The target is a peptidase from Sphingomonadaceae.

Target sequence: MKSVNPVIAAGLGAFATPLIAATPVSASDETVETSYFEGRWAFAEETCDRPTNWTFDAGGNFQSQDLTGSWQWTEGRLELNLVDQALDEETGEAGGRFQMEGPVQIAGDDQFSFIIEPDSYILKRC

Starting minibinder: MRKKLASAKPKYPKLILWEDENGNYYIELIDEDGESYILPVDGDEKYAKQVYLKYYFEFMFLYNER

Structure prediction before any mutation:
């Protein structure tokens, strides 16, 4: 195993420039109905026809690429419980399981920021 | 022996989340030439998975747009 500092990880350097350099107004519980999130959402620079778009259905199912699972909006926090359905080509093992849970900052009817350490995701409604 | 906690395939770059025998987490990025880059992640497994997903979505966004 080689160990290199994060500066040499070229991917990190490219991704250290945030997709959106937006500063959240403040961590606040803006009240929206659960139906606010339903539908298809894209990252700020992504078009709305990509497999990576985030999809929240009314039945509480989430999908983005091979990540599938559940979502819920409760007391001002968004929670995703996900499984990567892609298989490892070398081992045949299933992908990982993940939880994303945190507050949301609402920016009008068509944009929110999902605040998950170490950063945030900025989503625009499609 | 390290444990593989997550791996994004078949997209380039290949992104792997590892836990070593001491319980330390790191993300390995392998480019299309097979070069490996290591990013240590300071935190618990939940946090390490959150960092992994951040890069997962950033890589998928960047490479799917091309």
């Amino acid at each position: 195993m080689k160990s290199v500092n994060p500066v040499i990880a070229a991917g990190l350097g490219a991704f250290a420039t945030p997709l959106i350099a937006a500063t959240p107004v403040s961590a606040s519980d803006e009240t929206v109905e659960t139906s606010y999130f339903e539908g298809r959402w894209a990252f700020a620079e992504e078009t709305c026809d990509r497999p990576t778009n985030w999809t929240f259905d009314a039945g509480g199912n989430f999908q983005s690429q091979d990540l599938t699972g559940s979502w819920q909006w409760t007391e001002g926090r968004l929670e995703l419980n996900l499984v990567d359905q892609a298989l490892d080509e070398e081992t045949g093992e299933a992908g990982g399981r993940f939880q994303m849970e945190g507050p949301v900052q609402i920016a009008g009817d068509d944009q929110f920021s999902f605040i998950i350490e170490p950063d945030s995701y900025i989503l625009k409604r499609c | 022996m390290r444990k593989k906690l997550a791996s994004a395939k078949p997209k380039y770059p290949k992104l792997i989340l590892w836990e070593d025998e001491n319980g330390n987490y790191y993300i390995e990025l392998i480019d299309e030439d097979g070069e490996s880059y290591i990013l240590p992640v300071d935190g618990d497994e939940k946090y390490a998975k959150q960092v992994y997903l951040k890069y997962y979505f950033e890589f998928m966004f960047l490479y799917n747009e091309r």

All structures and binding effects here are predictions from modelled interfaces, not measurements.

## Step 1: p.Gln50Ser/p.Tyr56Ile

The starting design is the first parent. In its helix, Gln50 touches target Ile116 and hydrogen-bonds to the Glu117 backbone, while Tyr56 rests on target Leu67. Replacing them with serine and isoleucine brings a large predicted loss. No reliable binding arrangement emerges, so contacts cannot show which change is responsible.

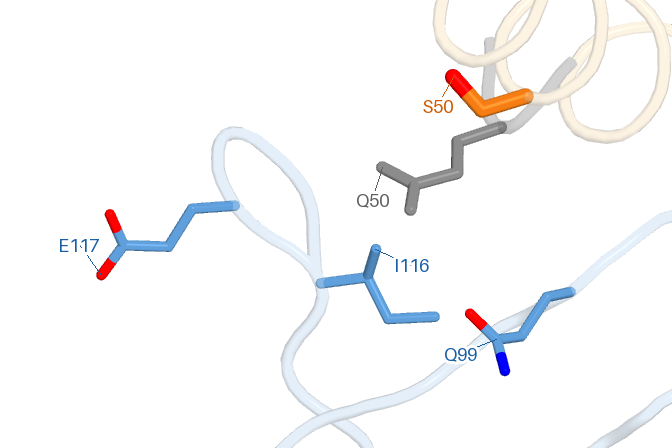
The p.Gln50Ser site, with the old side chain gray, the new one orange, and target Gln99, Ile116 and Glu117 blue. Only one of the repeated predictions is pictured each time, with dashes for its possible hydrogen bonds; a bond that most other predictions lack is treated as absent in the text.

## Step 2: p.Leu39Gly/p.Glu58Asp

Binder Leu39, on a strand, has no lasting target contact, whereas helical Glu58 leans on target Phe15. With glycine and aspartate, the design scores about level with the parent, which is kept. The shorter Asp58 no longer holds Phe15, suggesting that this contact is dispensable here.

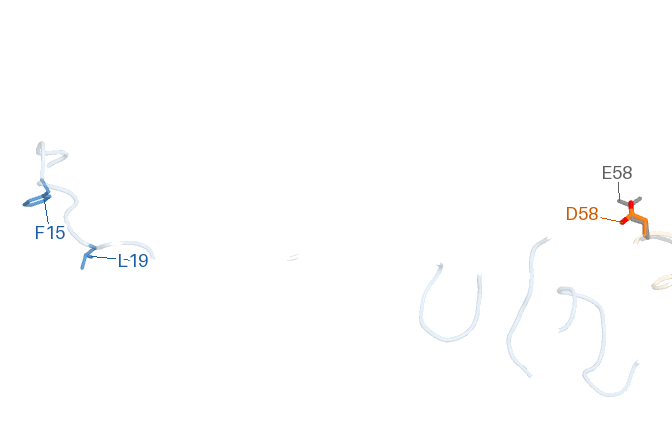
The p.Glu58Asp site with target Phe15 and Leu19.

## Step 3: p.Leu5Tyr/p.Met60His

Leu5, on the binder's first strand, grazes target Gly96, and helical Met60 lies against target Gln65. Computed binding goes down when both become aromatic. Tyr5 meets target Gly96 and Phe98, and His60 hydrogen-bonds to Gln65, but the binder shifts and loses salt bridges to target Asp88 and Glu90. The local gains may cost more elsewhere than they return.

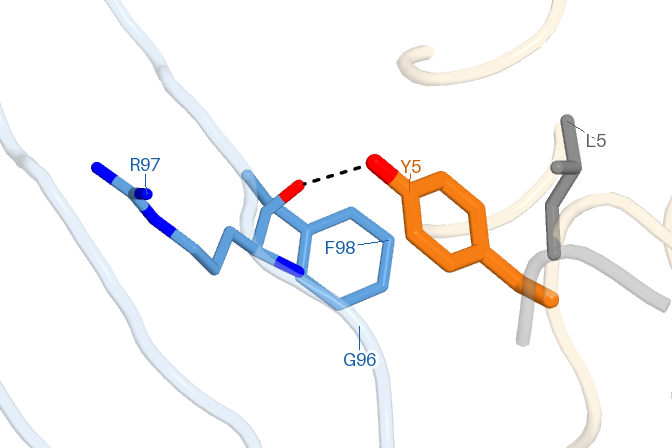
The p.Leu5Tyr site with target Gly96, Arg97 and Phe98.

## Step 4: p.Tyr52Ile/p.Leu62Val

Both changes put β-branched residues in the binder helix, where Tyr52 contacts target Phe98 and Leu62 has no regular partner. The variant scores below the parent. Ile52 still reaches Phe98 and Val62 finds target Ala10, but the binder moves, giving up bonds to target Glu90 and Arg97. β-branching tends to suit helices poorly, which may contribute.

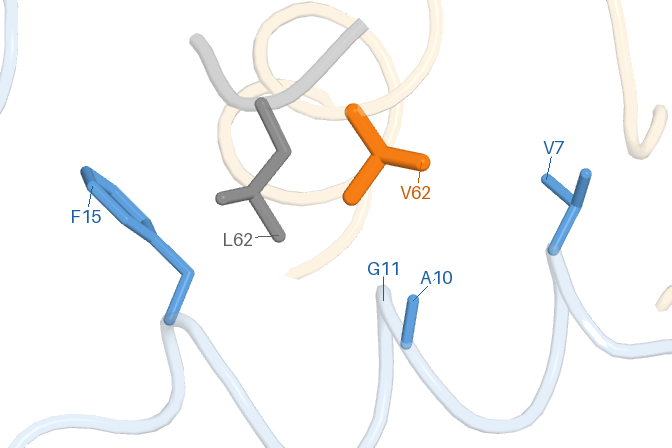
The p.Leu62Val site with target Ala10, Gly11 and Phe15.

## Step 5: p.Lys49Gln/p.Asn64Tyr

Binder Lys49 touches target Phe98 and hydrogen-bonds to the Arg97 backbone; farther along the helix, Asn64 hydrogen-bonds to target Gln65. Predicted affinity is lower with this pair. Gln49 preserves the lysine's contacts, but Tyr64 only brushes target Arg50 and Gln65, and contacts with target Glu117 disappear. Lost hydrogen bonding is a plausible cause.

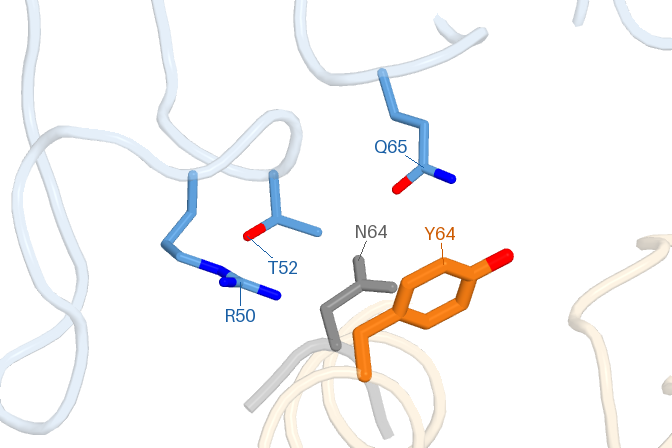
The p.Asn64Tyr site with target Arg50, Thr52 and Gln65.

## Step 6: p.Tyr52Gly/p.Tyr56Met

This step removes the binder rings that lie on target Phe98 and Leu67, respectively. It is predicted to weaken binding. Met56 keeps Leu67 and adds target Asp84, but Gly52 hardly reaches Phe98, and the binder repositions. Glycine probably costs both nonpolar surface and helix stability, though the methionine may share the blame.

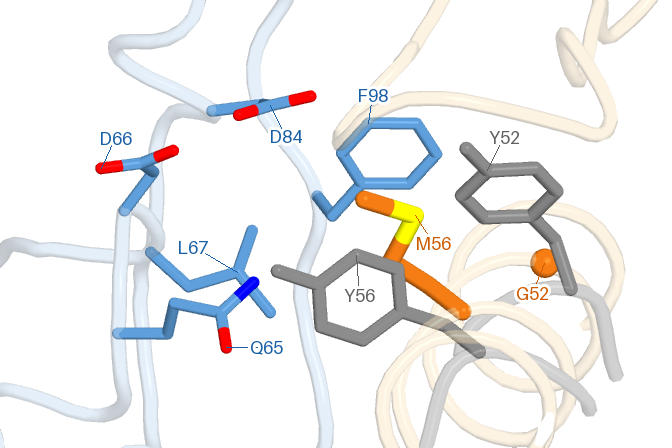
The p.Tyr52Gly/p.Tyr56Met sites with target Leu67, Asp84 and Phe98.

## Step 7: p.Gln50Met/p.Tyr52Arg

Methionine replaces binder Gln50, beside target Ile116 and Glu117, and arginine replaces Tyr52, against target Phe98. The design scores far below the parent and yields no trustworthy complex. A charge beside the nonpolar Phe98 ring may be costly, but there are no contacts to confirm this.

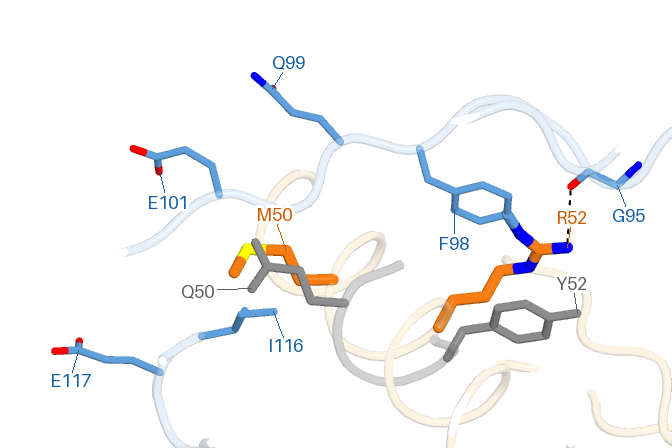
The p.Gln50Met/p.Tyr52Arg sites with target Phe98, Ile116 and Glu117.

## Step 8: p.Gln50Leu/p.Val51Ile

Binder Gln50 trades the amide that bonds to target Glu117 for hydrocarbon, and Val51, on target Pro118, grows by one carbon. Computed binding is essentially unchanged, and the parent stays. Leu50 contacts target Met100 and Ile116, while Ile51 keeps Pro118. Nonpolar packing may compensate for the missing hydrogen bond.

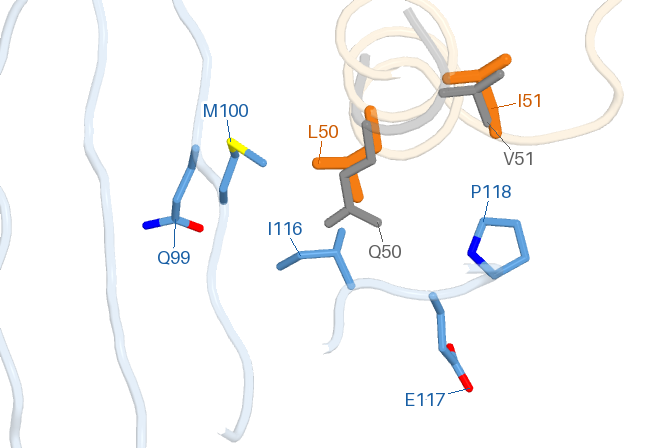
The p.Gln50Leu/p.Val51Ile sites with target Met100, Ile116 and Pro118.

## Step 9: p.Arg2Lys/p.Leu53Tyr

Binder Arg2 sits in a loop without a stable target partner, while helical Leu53 nestles among target Leu67, Phe98 and Met100. Predicted affinity is much lower with lysine and tyrosine, and the binder cannot be placed with confidence. The likelier cause is Tyr53, whose rigid ring may crowd this hydrophobic patch.

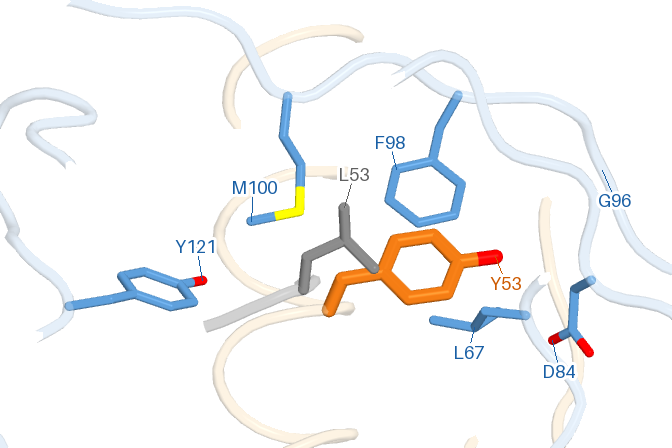
The p.Leu53Tyr site with target Leu67, Phe98 and Met100.

## Step 10: p.Tyr26Phe/p.Ile38Val

These changes trim a hydroxyl and a methyl group from binder strand residues that do not consistently touch the target. The prediction hardly moves, and neither is carried forward. Phe26 and Val38 also stay off the interface, which probably explains the indifference.

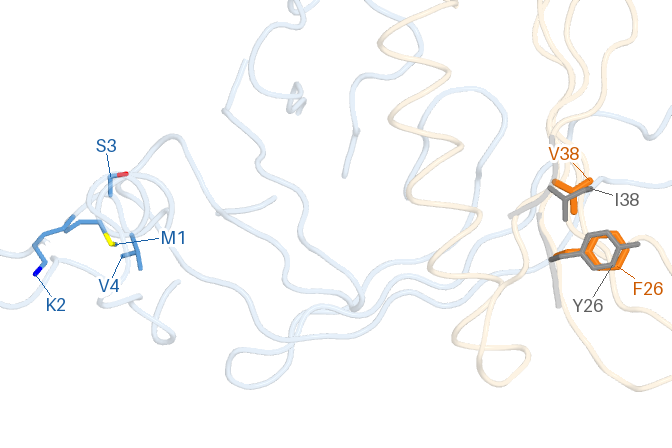
The p.Tyr26Phe/p.Ile38Val sites with target Met1 through Val4.

## Step 11: p.Tyr47Lys/p.Phe57Trp

Binder Tyr47 lies against target Glu117 and Pro118, and Phe57 occupies a pocket of target Phe43, Trp54, Leu67 and Tyr121. The lysine and tryptophan variant scores above the parent and replaces it.

Trp57 retains those pocket contacts, extends to target Thr52, Ser64 and Met100, and hydrogen-bonds to Ser64. Lys47 bonds to the backbone of target Glu117. An indole offers both a broad face and a hydrogen-bond donor, which seems to suit an aromatic pocket containing a serine, although neither change is tested alone.

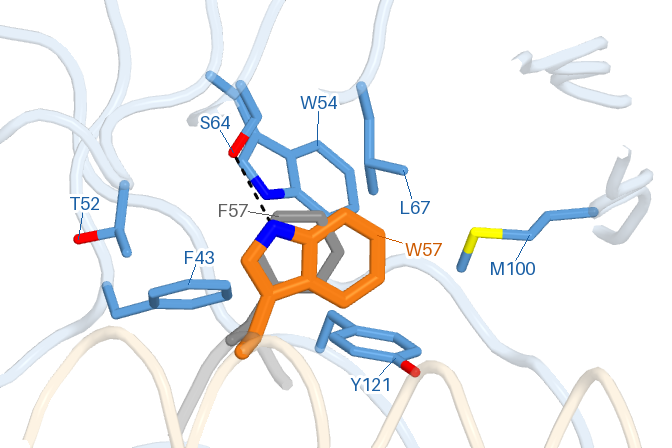
The p.Phe57Trp site with target Phe43, Trp54, Ser64 and Tyr121.

## Step 12: p.Lys11Glu/p.Leu53Trp

In the new parent, loop residue Lys11 skims target Glu89, and Leu53 contacts target Phe98 and Met100. Reversing the first residue's charge and enlarging the second sends computed binding sharply down, leaving no dependable arrangement. As with tyrosine, a bulky ring at 53 may not fit; repulsion between Glu11 and target Glu89 could also contribute.

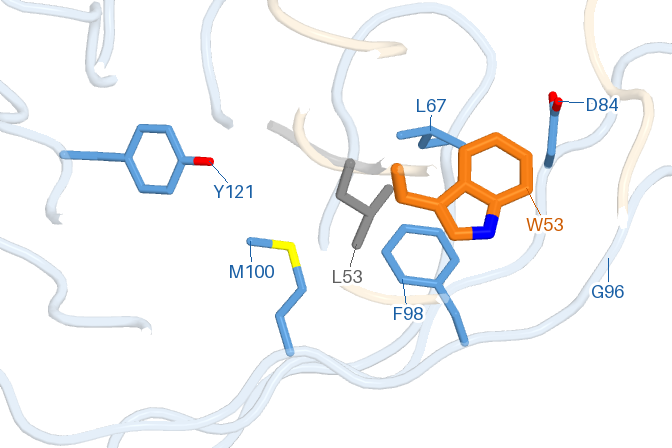
The p.Leu53Trp site with target Leu67, Phe98 and Met100.

## Step 13: p.Ser7Val/p.Pro10Ser

Binder Ser7, on the first strand, makes glancing contact with target Asp84 and Asp88, as loop residue Pro10 does with target Glu89. The pair gives a predicted gain and joins the parent. Val7 settles against Asp88, while Ser10 has no persistent contact at this stage. Valine's preference for strands may steady this edge, though removing proline could also help the loop relax.

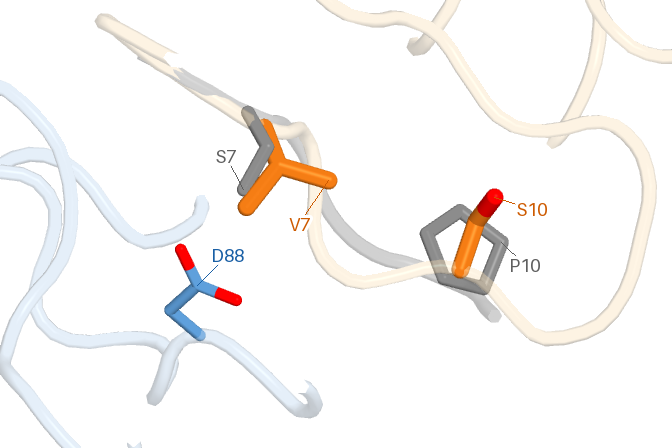
The p.Ser7Val/p.Pro10Ser sites with target Asp88.

## Step 14: p.Ser36Ala/p.Tyr52Asp

Binder Ser36 is a strand residue off the interface, and Tyr52 covers target Phe98. Alanine and aspartate here are predicted to weaken binding greatly. Ala36 remains unengaged and Asp52 still touches Phe98, so the contacts alone explain little. Holding a carboxylate against a nonpolar ring probably strips away water without compensation.

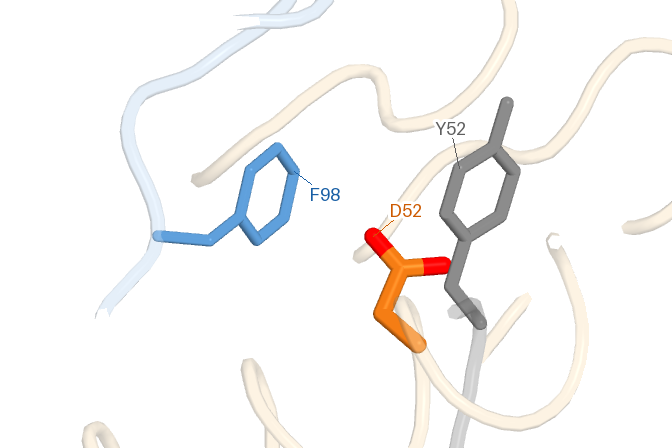
The p.Tyr52Asp site with target Phe98.

## Step 15: p.Lys54Trp/p.Met60Leu

On the binder helix, Lys54 forms a salt bridge with target Asp119, and Met60 touches target Gln65. The changed design scores below the parent. Trp54 spreads over target Asp119, Ser120 and Tyr121, and Leu60 reaches target Thr52 as well as Gln65. Broader contact apparently fails to repay the lost charge pair and the packing lost elsewhere.

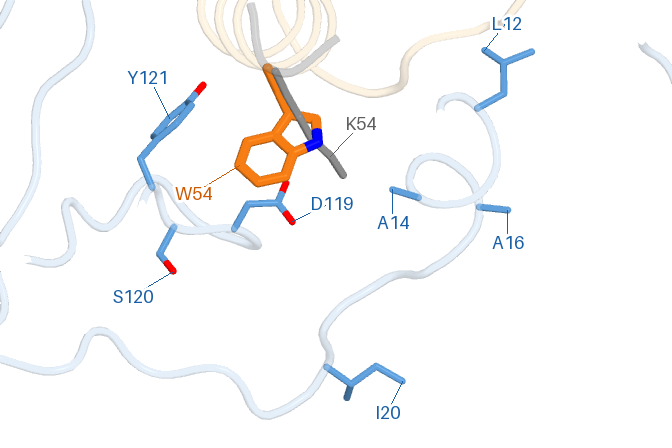
The p.Lys54Trp site with target Asp119, Ser120 and Tyr121.

## Step 16: p.Gln50Asn/p.Leu53Met

Binder Gln50, now touching only target Ile116, is shortened, and Leu53, on target Phe98 and Met100, becomes unbranched. Predicted affinity is higher, making this the parent. Asn50 keeps Ile116 and restores the hydrogen bond to the target's Glu117 backbone, while Met53 spans target Leu67, Phe98 and Met100. Binder Val7 also gains a backbone hydrogen bond with target Gly95. Flexible methionine may adapt where rings could not, but the credit belongs to the pair.

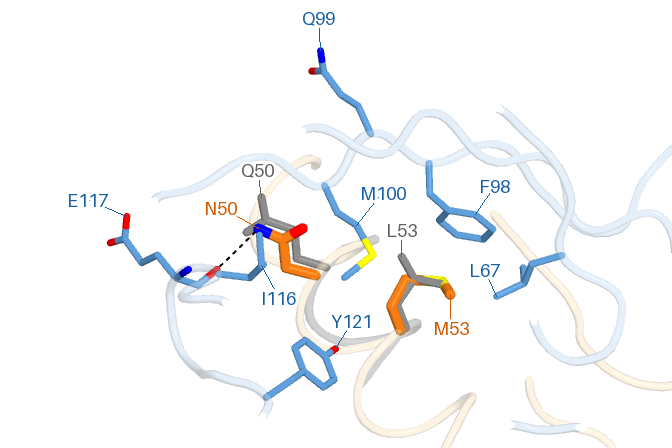
The p.Gln50Asn/p.Leu53Met sites with target Leu67, Phe98, Met100, Ile116 and Glu117.

## Step 17: p.Tyr56Leu/p.Glu58Ala

Binder Tyr56 now contacts target Gln65 and Leu67 and hydrogen-bonds to the Asp66 backbone. Binder Glu58 meets target Leu12 and Phe15 and bonds to the Ala16 backbone. Making both nonpolar produces a predicted loss. Leu56 retains only Leu67 and Ala58 only Phe15, so the missing reach and hydrogen bonds are likely causes.

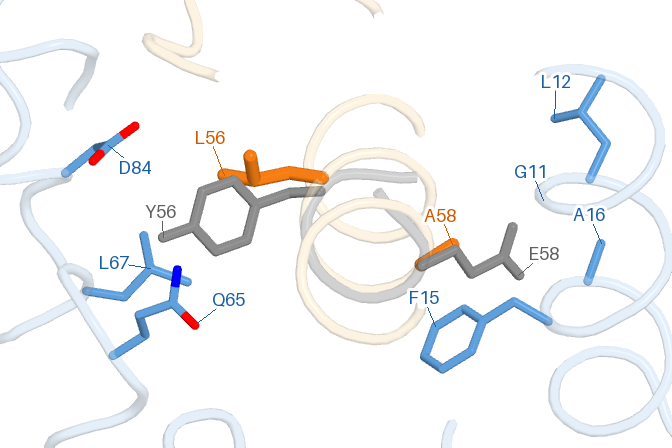
The p.Tyr56Leu/p.Glu58Ala sites with target Phe15, Ala16, Gln65 and Leu67.

## Step 18: p.Tyr52Phe/p.Trp57Tyr

Both binder positions stay aromatic: Tyr52 lies on target Phe98, and Trp57 fills the pocket around target Phe43 and Trp54. Computed binding goes down steeply. Phe52 keeps Phe98, and Tyr57 hydrogen-bonds to target Trp54 and Ser64 but misses Met100 and Tyr121. Poorer pocket filling may outweigh those bonds, although the hydroxyl lost at 52 could matter too.

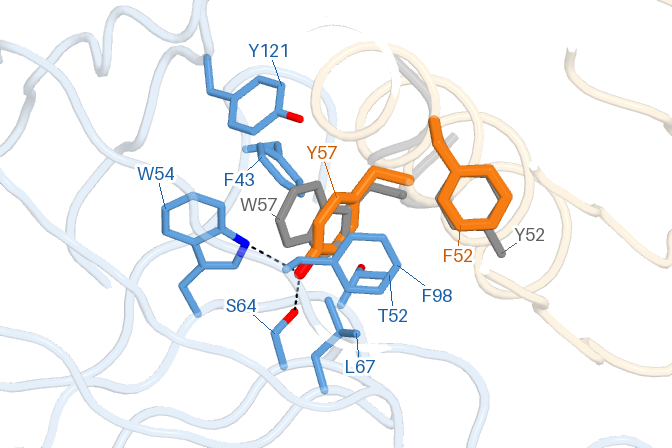
The p.Tyr52Phe/p.Trp57Tyr sites with target Trp54, Ser64, Phe98 and Tyr121.

## Step 19: p.Trp57Val/p.Phe61Trp

The binder's pocket residue Trp57 shrinks to valine, while Phe61, against target Phe15 and Glu46, grows to tryptophan. The predicted loss is large, and no convincing complex forms. Valine probably leaves much of the pocket empty, and a larger ring one turn away does not appear to compensate.

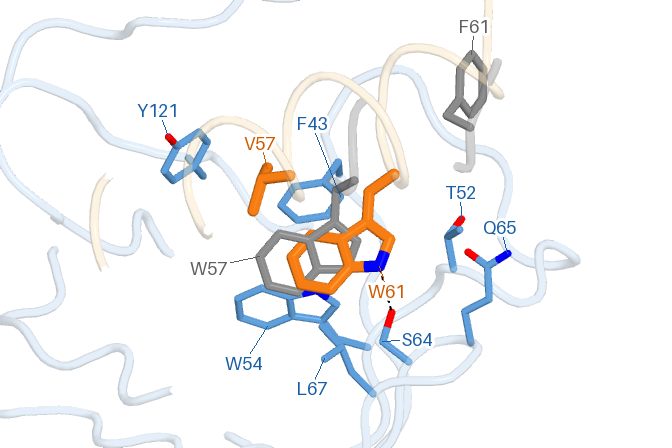
The p.Trp57Val/p.Phe61Trp sites with target Phe43, Trp54, Leu67 and Tyr121.

## The resulting design

The best design comes from step 16 and scores far above the start, with a confidently modelled interface. It carries p.Ser7Val/p.Pro10Ser/p.Tyr47Lys/p.Gln50Asn/p.Leu53Met/p.Phe57Trp.

Final sequence: MRKKLAVAKSKYPKLILWEDENGNYYIELIDEDGESYILPVDGDEKKAKNVYMKYYWEFMFLYNER

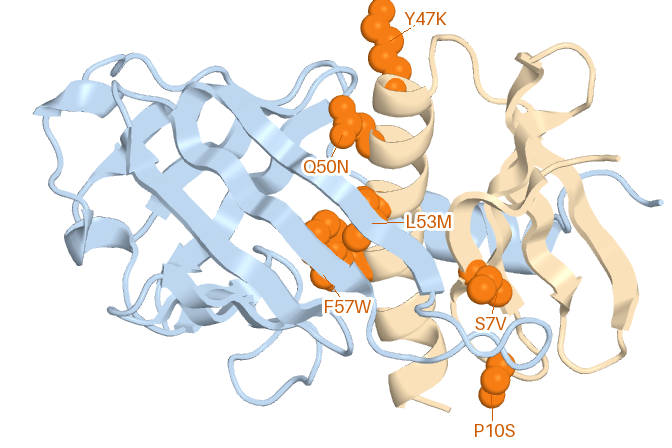
The final complex, with the target pale blue, the binder pale orange and side chains that differ from the start as orange spheres.

## What this target wants

The predictions favor a binder helix that combines nonpolar packing with well-placed hydrogen bonds, though paired changes make each position's preference an inference. At the center, they favor tryptophan at 57, filling the target's aromatic pocket and bonding to Ser64, and a flexible nonpolar residue such as methionine at 53, against target Leu67, Phe98 and Met100. Tyrosine is preferred at 52, covering Phe98, and at 56, reaching Leu67 and the target's Asp66 backbone.

Around this center, binder position 50 accepts an amide or leucine beside target Ile116. The favored design keeps Lys54 near target Asp119 and Asn64 bonded to target Gln65, while its first strand presents Lys4 and Val7 to the acidic target loop around Asp88.

The predictions argue against bulky rings at binder position 53, charges at 52, smaller residues at 57 and aliphatic replacements at 56. They also caution against adding contact surface at the expense of existing salt bridges and hydrogen bonds.